# Designing a minibinder against a Streptomyces terminase-like protein

A phenylalanine on a target strand, flanked by a tyrosine and several acidic side chains, marks this site on a Streptomyces terminase large subunit-like endonuclease domain-containing protein. Every structure here is computed, and every verdict on binding comes from those models rather than from measurement.

Target sequence: MEAIGDAYGDSHWVDQASIADAIQDPRTTPAVSYRFYLNNIQENADGWMSKDEWGLCLSADDPIRPGDQIAIGFDGSLRGDATCLVACRLRDGKLFMLHLQENPRDPNQPDWEVDVLRVEAAVANAFKTYRVEWFYGDPPYWQEALGRWSIEYGDDYVFEYWTNKPTRMTQAIERFRSAVMVQDLKHDGDEFLTRHVLNAVTREVPQGILITKESPRSKKKIDAAVAAILSFEARADAIADGRMKIRRSRVVGF

Starting binder, 87 residues: SRRRSGEEREELQRLLRAFRREIRAGKAAAKRAAAPDEDLLTDYQRAVLRLGEELEDGDSFQTPESVRAGLQELEDADDEDDRRRAR

Structure prediction before any mutation:
Amino acid sequence: MEAIGDAYGDSHWVDQASIADAIQDPRTTPAVSYRFYLNNIQENADGWMSKDEWGLCLSADDPIRPGDQIAIGFDGSLRGDATCLVACRLRDGKLFMLHLQENPRDPNQPDWEVDVLRVEAAVANAFKTYRVEWFYGDPPYWQEALGRWSIEYGDDYVFEYWTNKPTRMTQAIERFRSAVMVQDLKHDGDEFLTRHVLNAVTREVPQGILITKESPRSKKKIDAAVAAILSFEARADAIADGRMKIRRSRVVGF
Amino acid sequence: SRRRSGEEREELQRLLRAFRREIRAGKAAAKRAAAPDEDLLTDYQRAVLRLGEELEDGDSFQTPESVRAGLQELEDADDEDDRRRAR
């Protein structure tokens, strides 16, 4: 008797209804979809950031808009893991993925390279669409491009950030993690940025804590986590340099 | 003394642009660090502030060699910070 009930699909009927309800249900929001996404991710026991820590920084509303003041972190490699452009909005510290190209690490594509023209277009589009107040790019391979971009977009806006300087980089990583812990940083739930952040593991050095891939040959990339850290540092420097628009204290009409 | 060539003048301008960019970014970071106490500044940040004042005076950094020396001073201070923090 019980086998017949199971065979005629109380669970099958419930599954179909659940799917139909999710598709048409206004309760299927970006926040709910992100929670399901996180539940499907395997967490690294030695990870830099936990799913819960990162998930608490989700801001599902208030998308990036033309004219927003942003800071940018750029981390790239020509033939390495990934090349990416991450925005951090000045007013609220919210992170957005602007561009990403990942090396598929496919044996059938051993000669994969970053499409440099698409990178150039993404940078140009960011400066056209948003108010880019500070841009940190990590050389190498991109030092010549950063020089051209500083001339084209402004010497006061485009800077090199060398992530191989352990004192500065350990401090930047510490500030980023501290901001996550107290939820002073936000993100829009981008799945690729989430993967890169959760892929990162800690490495202790004399100067503090760095982040790295799980292993040198891991396909679990972290380049967007590095770019996010740079974007957050760029935001802090833009604000310290007085670039964030605020209401003047002297109010007209008084 | 020899007159500077057009190539040396162009090199000076390129080096100055890079130097000014590093000074600008470093000043922002130093301003953040110095807010509670100037004693919290790193050697790099102290060098940025001092070299930035020299750059603003306009009397220094008139040759490629002098700009390279400034850039080297920043690099040396950064390296000293790394050594000090490792101890």

The binder's first helix lies across the target's Phe159 and Tyr136, reaching Asp155, Asp156, Glu233, Asp237 and Asp241 with its arginines. Its third helix meets a second patch, around the target's Lys165, Thr167 and Gln207. Each trial applies swaps to the reference, the best binder so far.

## Trial 1

What happens with R24K, R32K and D81A?

Prediction: A large loss, with no reliable binding pose. In the reference, binder Arg24 pairs with target Asp156 and Asp241, Arg32 pairs with Glu233 and Asp237, and Asp81 only grazes Thr167. Lysine keeps the charge but lacks arginine's broad guanidinium group, so it may bridge two carboxylates less well. No swap is tested alone.

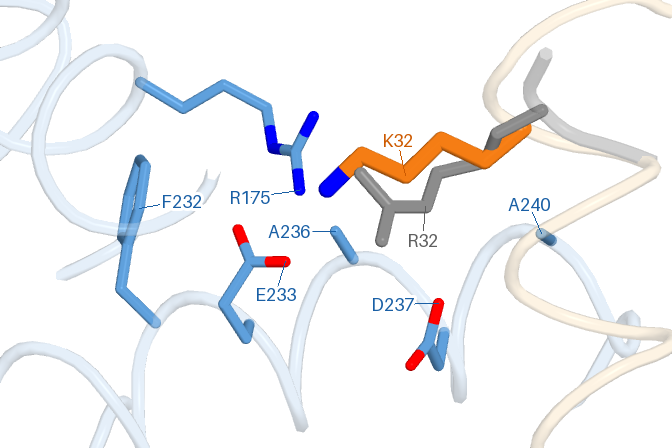
R32K overlaid on the earlier pose near target Glu233 and Asp237, with the old side chain gray, the new one orange and target residues blue. Throughout, dashed lines are the polar contacts of just the one model drawn; only those that persist from model to model count as bonds in the text.

## Trial 2

How do A29Q and R85A fare together?

Prediction: They come out ahead, giving a new reference. On the first helix, Ala29 hardly reaches target Asp237, whereas the longer, polar Gln29 hydrogen-bonds to Tyr136. On the third, Ala85 gives up the arginine's contact with target Thr167 and its hydrogen bond to the Gln207 backbone, but still rests against Gln207. Binder Asp79 also gains a salt bridge to target Lys165. The new polar contacts may account for the gain.

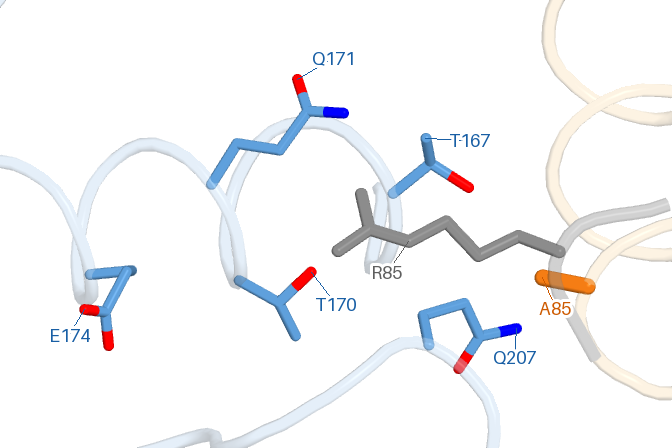
R85A near target Thr167 and Gln207.

## Trial 3

What follows from L40G, D57A and D78Q?

Prediction: The swaps are predicted to stabilize the complex and are kept. Binder positions 40, in a loop, and 57, in the second helix, have no lasting target contact before or after. Gln78 still lies against target Lys165 but loses the aspartate's salt bridge to Arg168, and the bridge from binder Asp79 disappears too. These contacts do not explain the gain.

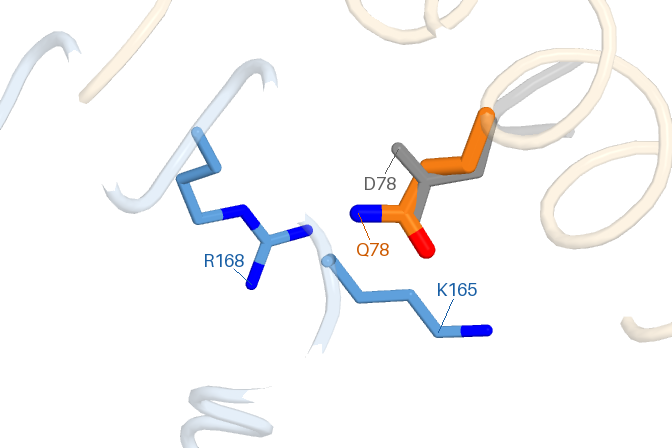
D78Q beside target Lys165 and Arg168.

## Trial 4

What is the effect of Q29R, Y44R and A86R?

Prediction: This variant falls behind. Arg29 keeps the hydrogen bond to target Tyr136 and adds a salt bridge to Asp237, but presses against the positive Arg168. Arg44, on the second helix, also puts its charge near Arg168, which the tyrosine only brushed. Arg86 largely loses the alanine's contact with target Pro206. Repulsion around Arg168 plausibly outweighs the new bridge.

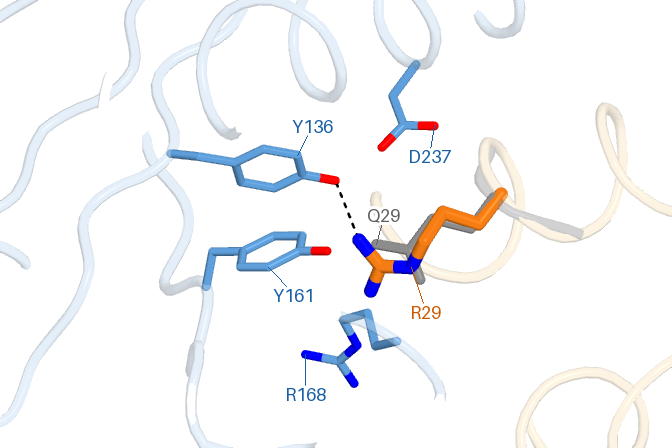
Q29R among target Tyr136, Arg168 and Asp237.

## Trial 5

Where do A25V, R32D and D82L leave the design?

Prediction: Far behind, without a dependable pose. Binder Ala25 sits against target Tyr136 and Phe159, where a branched valine may not fit. Asp32 would face the target's Glu233 and Asp237 with their own charge. Leucine cannot make the side-chain hydrogen bonds that Asp82 forms with target Thr167 and its backbone. Any of these could contribute.

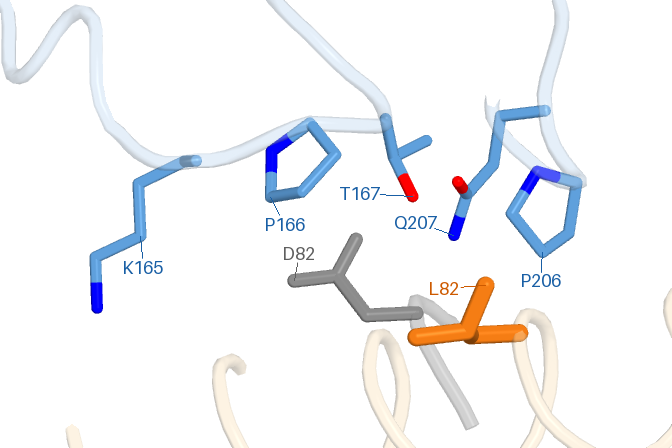
D82L near target Pro166, Thr167 and Gln207.

## Trial 6

What do R4L and S60A do?

Prediction: Essentially no change, so the reference stays. Binder position 4 lies early in the first helix and position 60 in a loop. Neither holds a contact with the target in either form, which fits the neutral result.

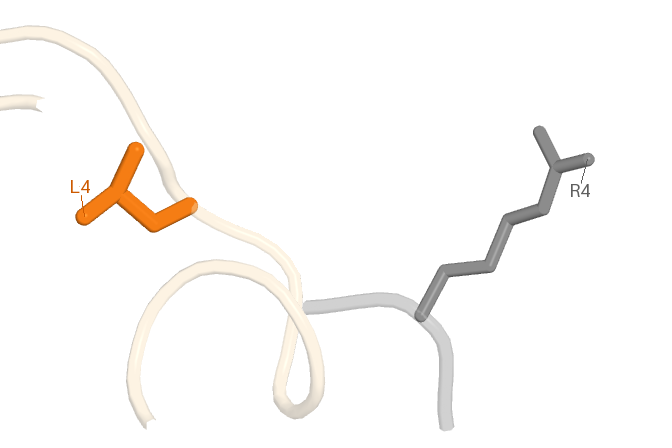
R4L, with the old binder overlaid on the new pose and no target residue close enough to draw.

## Trial 7

How does the complex respond to Q13E, P36V and D59G?

Prediction: With a gain, and all three swaps carry forward. Positions 13 and 36 in the first helix and 59 in a loop make no stable target contact before or after. However, binder Lys31 gains a hydrogen bond to the backbone of target Ala240. An indirect effect on the helix's shape or placement is possible, though the contacts cannot assign it to a swap.

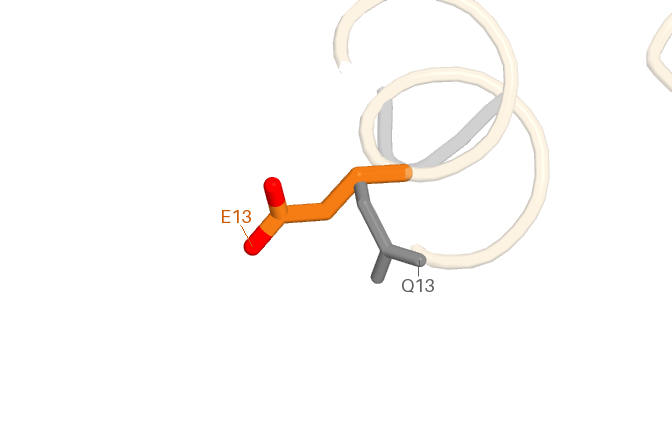
Q13E, with no target residue close enough to draw.

## Trial 8

What comes of R17N and K31R?

Prediction: The pair is predicted to destabilize the complex greatly. Binder Arg17 lies against target Ile151 and pairs with Asp155, and the short, neutral asparagine loses both contacts. Arg31 trades the lysine's bond to the target Ala240 backbone for a salt bridge with Asp241. Binder Tyr44 gains a hydrogen bond to target Arg168, while Gln29 loses one it has in the reference. Losing Arg17 seems the likelier cause, but it is not isolated.

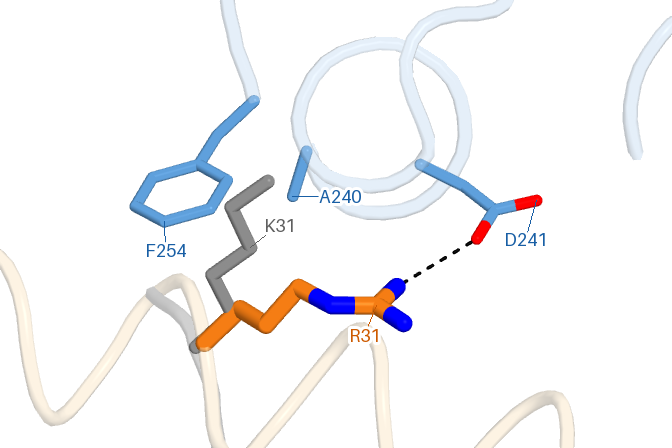
K31R beside target Ala240 and Asp241.

## Trial 9

How do R21N, R32Y and D82H compare with the reference?

Prediction: They come out far behind, and no trustworthy pose emerges. Binder Arg21 hydrogen-bonds to target Ser150, pairs with Asp155 and lies on Phe159, a combination for which asparagine lacks the reach and charge. Tyr32 cannot form the salt bridges to target Glu233 and Asp237, and His82 puts a ring where a small carboxylate meets Thr167. Three well-connected positions change at once, so their shares are unknown.

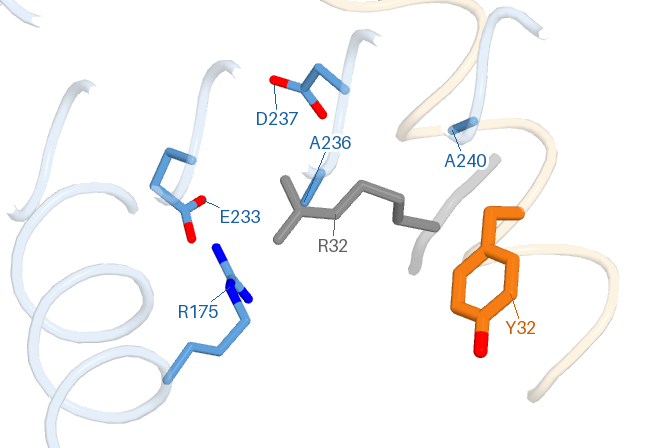
R32Y overlaid on the earlier pose near target Glu233, Ala236 and Asp237.

## Trial 10

What results from R21Q, D82E and A85D?

Prediction: A loss, although the binder stays docked. Gln21 retains target Ser150 and Phe159 but replaces the Asp155 salt bridge with hydrogen bonds to the Asp155 and Val158 backbones. Glu82 keeps the bonds to target Thr167, and Asp85 adds another. Elsewhere, binder Ala25 loses contact with target Tyr136, and Gln29 loses its bond to Arg168. The added hydrogen bonds apparently do not make up for the missing charge pair and these lost contacts.

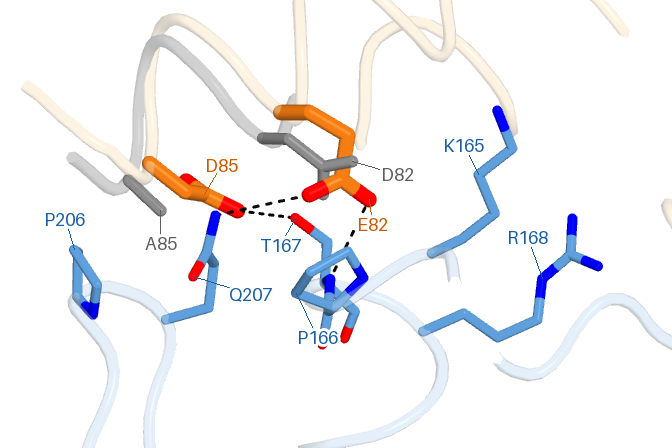
D82E and A85D near target Lys165, Thr167 and Gln207.

## Trial 11

What happens with R21E and A28S?

Prediction: The variant trails by a wide margin and has no reliable pose. Glu21 would put a negative charge beside target Asp155, the arginine's former partner. Ser28 adds a hydroxyl where binder Ala28 nestles against target Trp134 and Asp237. The charge reversal is the more obvious suspect, though the serine may also matter.

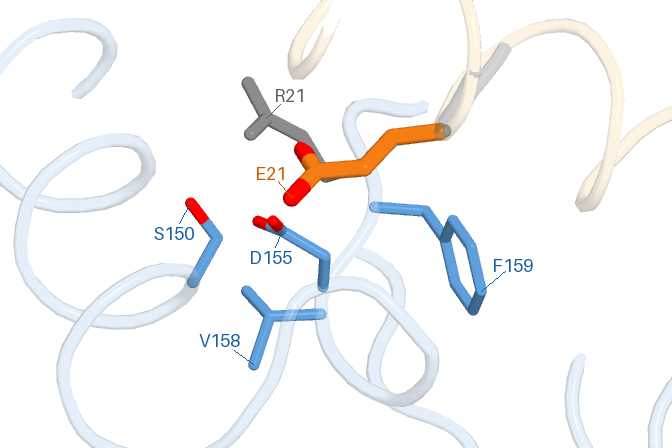
R21E overlaid on the earlier pose near target Ser150, Asp155 and Phe159.

## Trial 12

How do the third-helix swaps E65S, Q78D and A86R fare?

Prediction: They are predicted to destabilize the complex severely, leaving its pose uncertain. In the reference, Glu65 has no persistent target contact, Gln78 touches target Lys165 and Ala86 touches Pro206. Asp78 in the starting binder and Arg86 in trial 4 are each compatible with docking, so the contacts do not explain a loss this large.

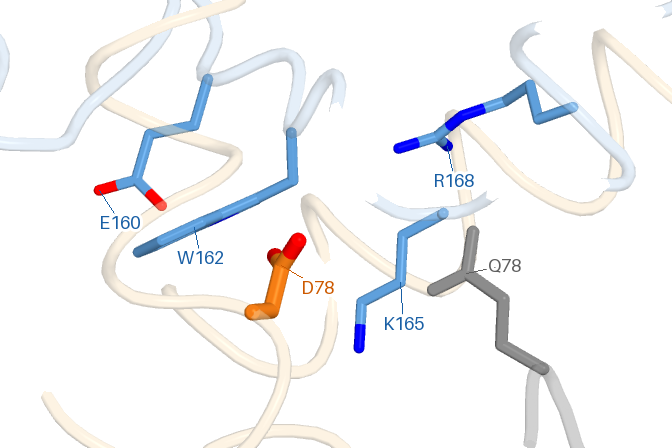
Q78D overlaid on the earlier pose near target Lys165 and Arg168.

## Trial 13

What is the effect of R21K, A28L and R32I?

Prediction: A large loss, with no credible pose. Lys21 keeps the charge but may not reproduce arginine's contacts with target Ser150, Asp155 and Phe159. Leu28 may crowd the space beside Trp134, and Ile32 cannot pair with Glu233 or Asp237. The lysine's own effect remains unresolved.

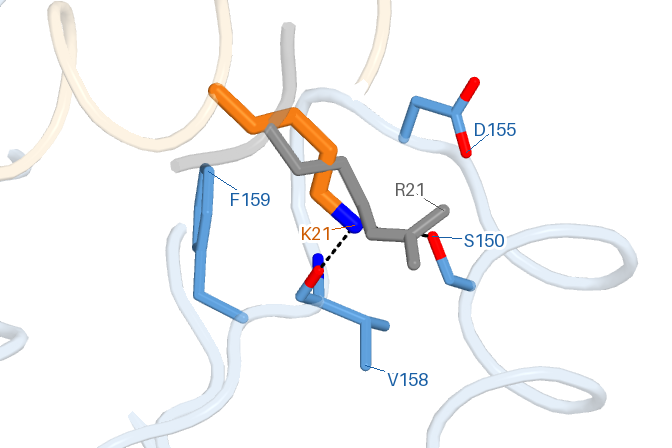
R21K near target Ser150, Asp155 and Phe159.

## Trial 14

What do T42L and A86F bring?

Prediction: About the same result, and the reference is retained. In a binder loop, Leu42 settles against target Thr167, which the threonine only skims. Phe86 touches target Pro206 as alanine does, and binder Ala85 now reaches it too. A hydrogen bond to target Arg168 passes from binder Gln29 to Tyr44. The extra hydrophobic bulk appears tolerated but brings no net benefit.

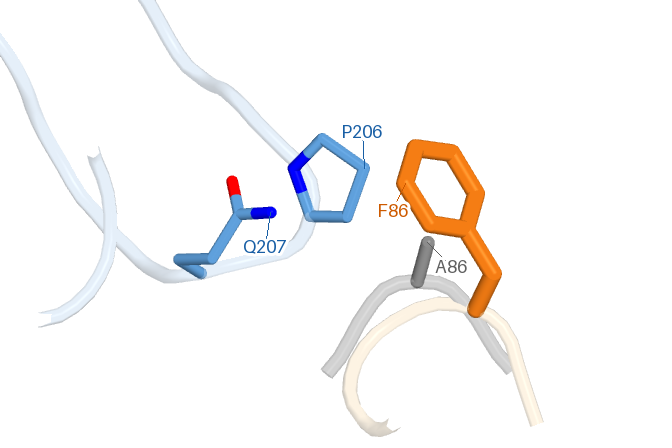
A86F beside target Pro206 and Gln207.

## The best design

The best design is the one from trial 7, carrying Q13E, A29Q, P36V, L40G, D57A, D59G, D78Q and R85A. It comes out far ahead of the start in the prediction, with a confidently modelled interface.

Final sequence: SRRRSGEEREELERLLRAFRREIRAGKAQAKRAAAVDEDGLTDYQRAVLRLGEELEAGGSFQTPESVRAGLQELEDAQDEDDRRAAR

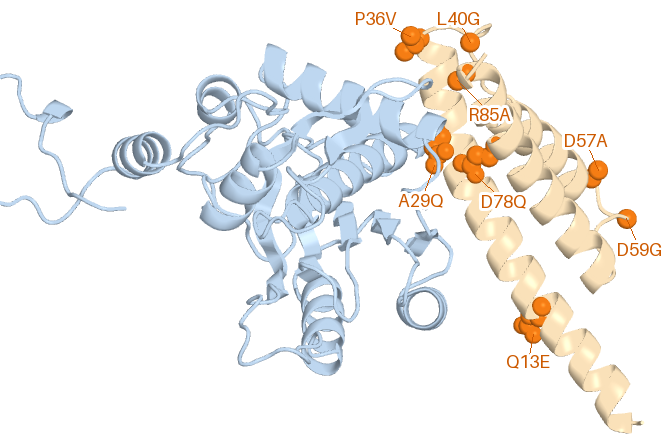
The final complex, with the target pale blue, the binder pale orange and side chains that differ from the start as orange spheres.

## What this target wants

The predictions favor arginines at binder positions 17, 21, 24 and 32, facing the target's acidic residues, with Arg21 and Arg24 also covering Phe159. Between them, they favor small alanines at 25 and 28 against the target's aromatic rings, a neutral Gln29 bonding to Tyr136 and Arg168, and Lys31 reaching the Ala240 backbone.

On the third helix, the favored arrangement is Asp82 hydrogen-bonding to target Thr167, supported by Gln78 against Lys165 and alanines at 85 and 86 against Gln207 and Pro206.

The predictions argue against replacing those four arginines, even with lysine, enlarging positions 25 and 28, or adding positive charge near target Arg168. Because every trial combines swaps, these preferences are inferred from groups of changes and are not established for any single residue.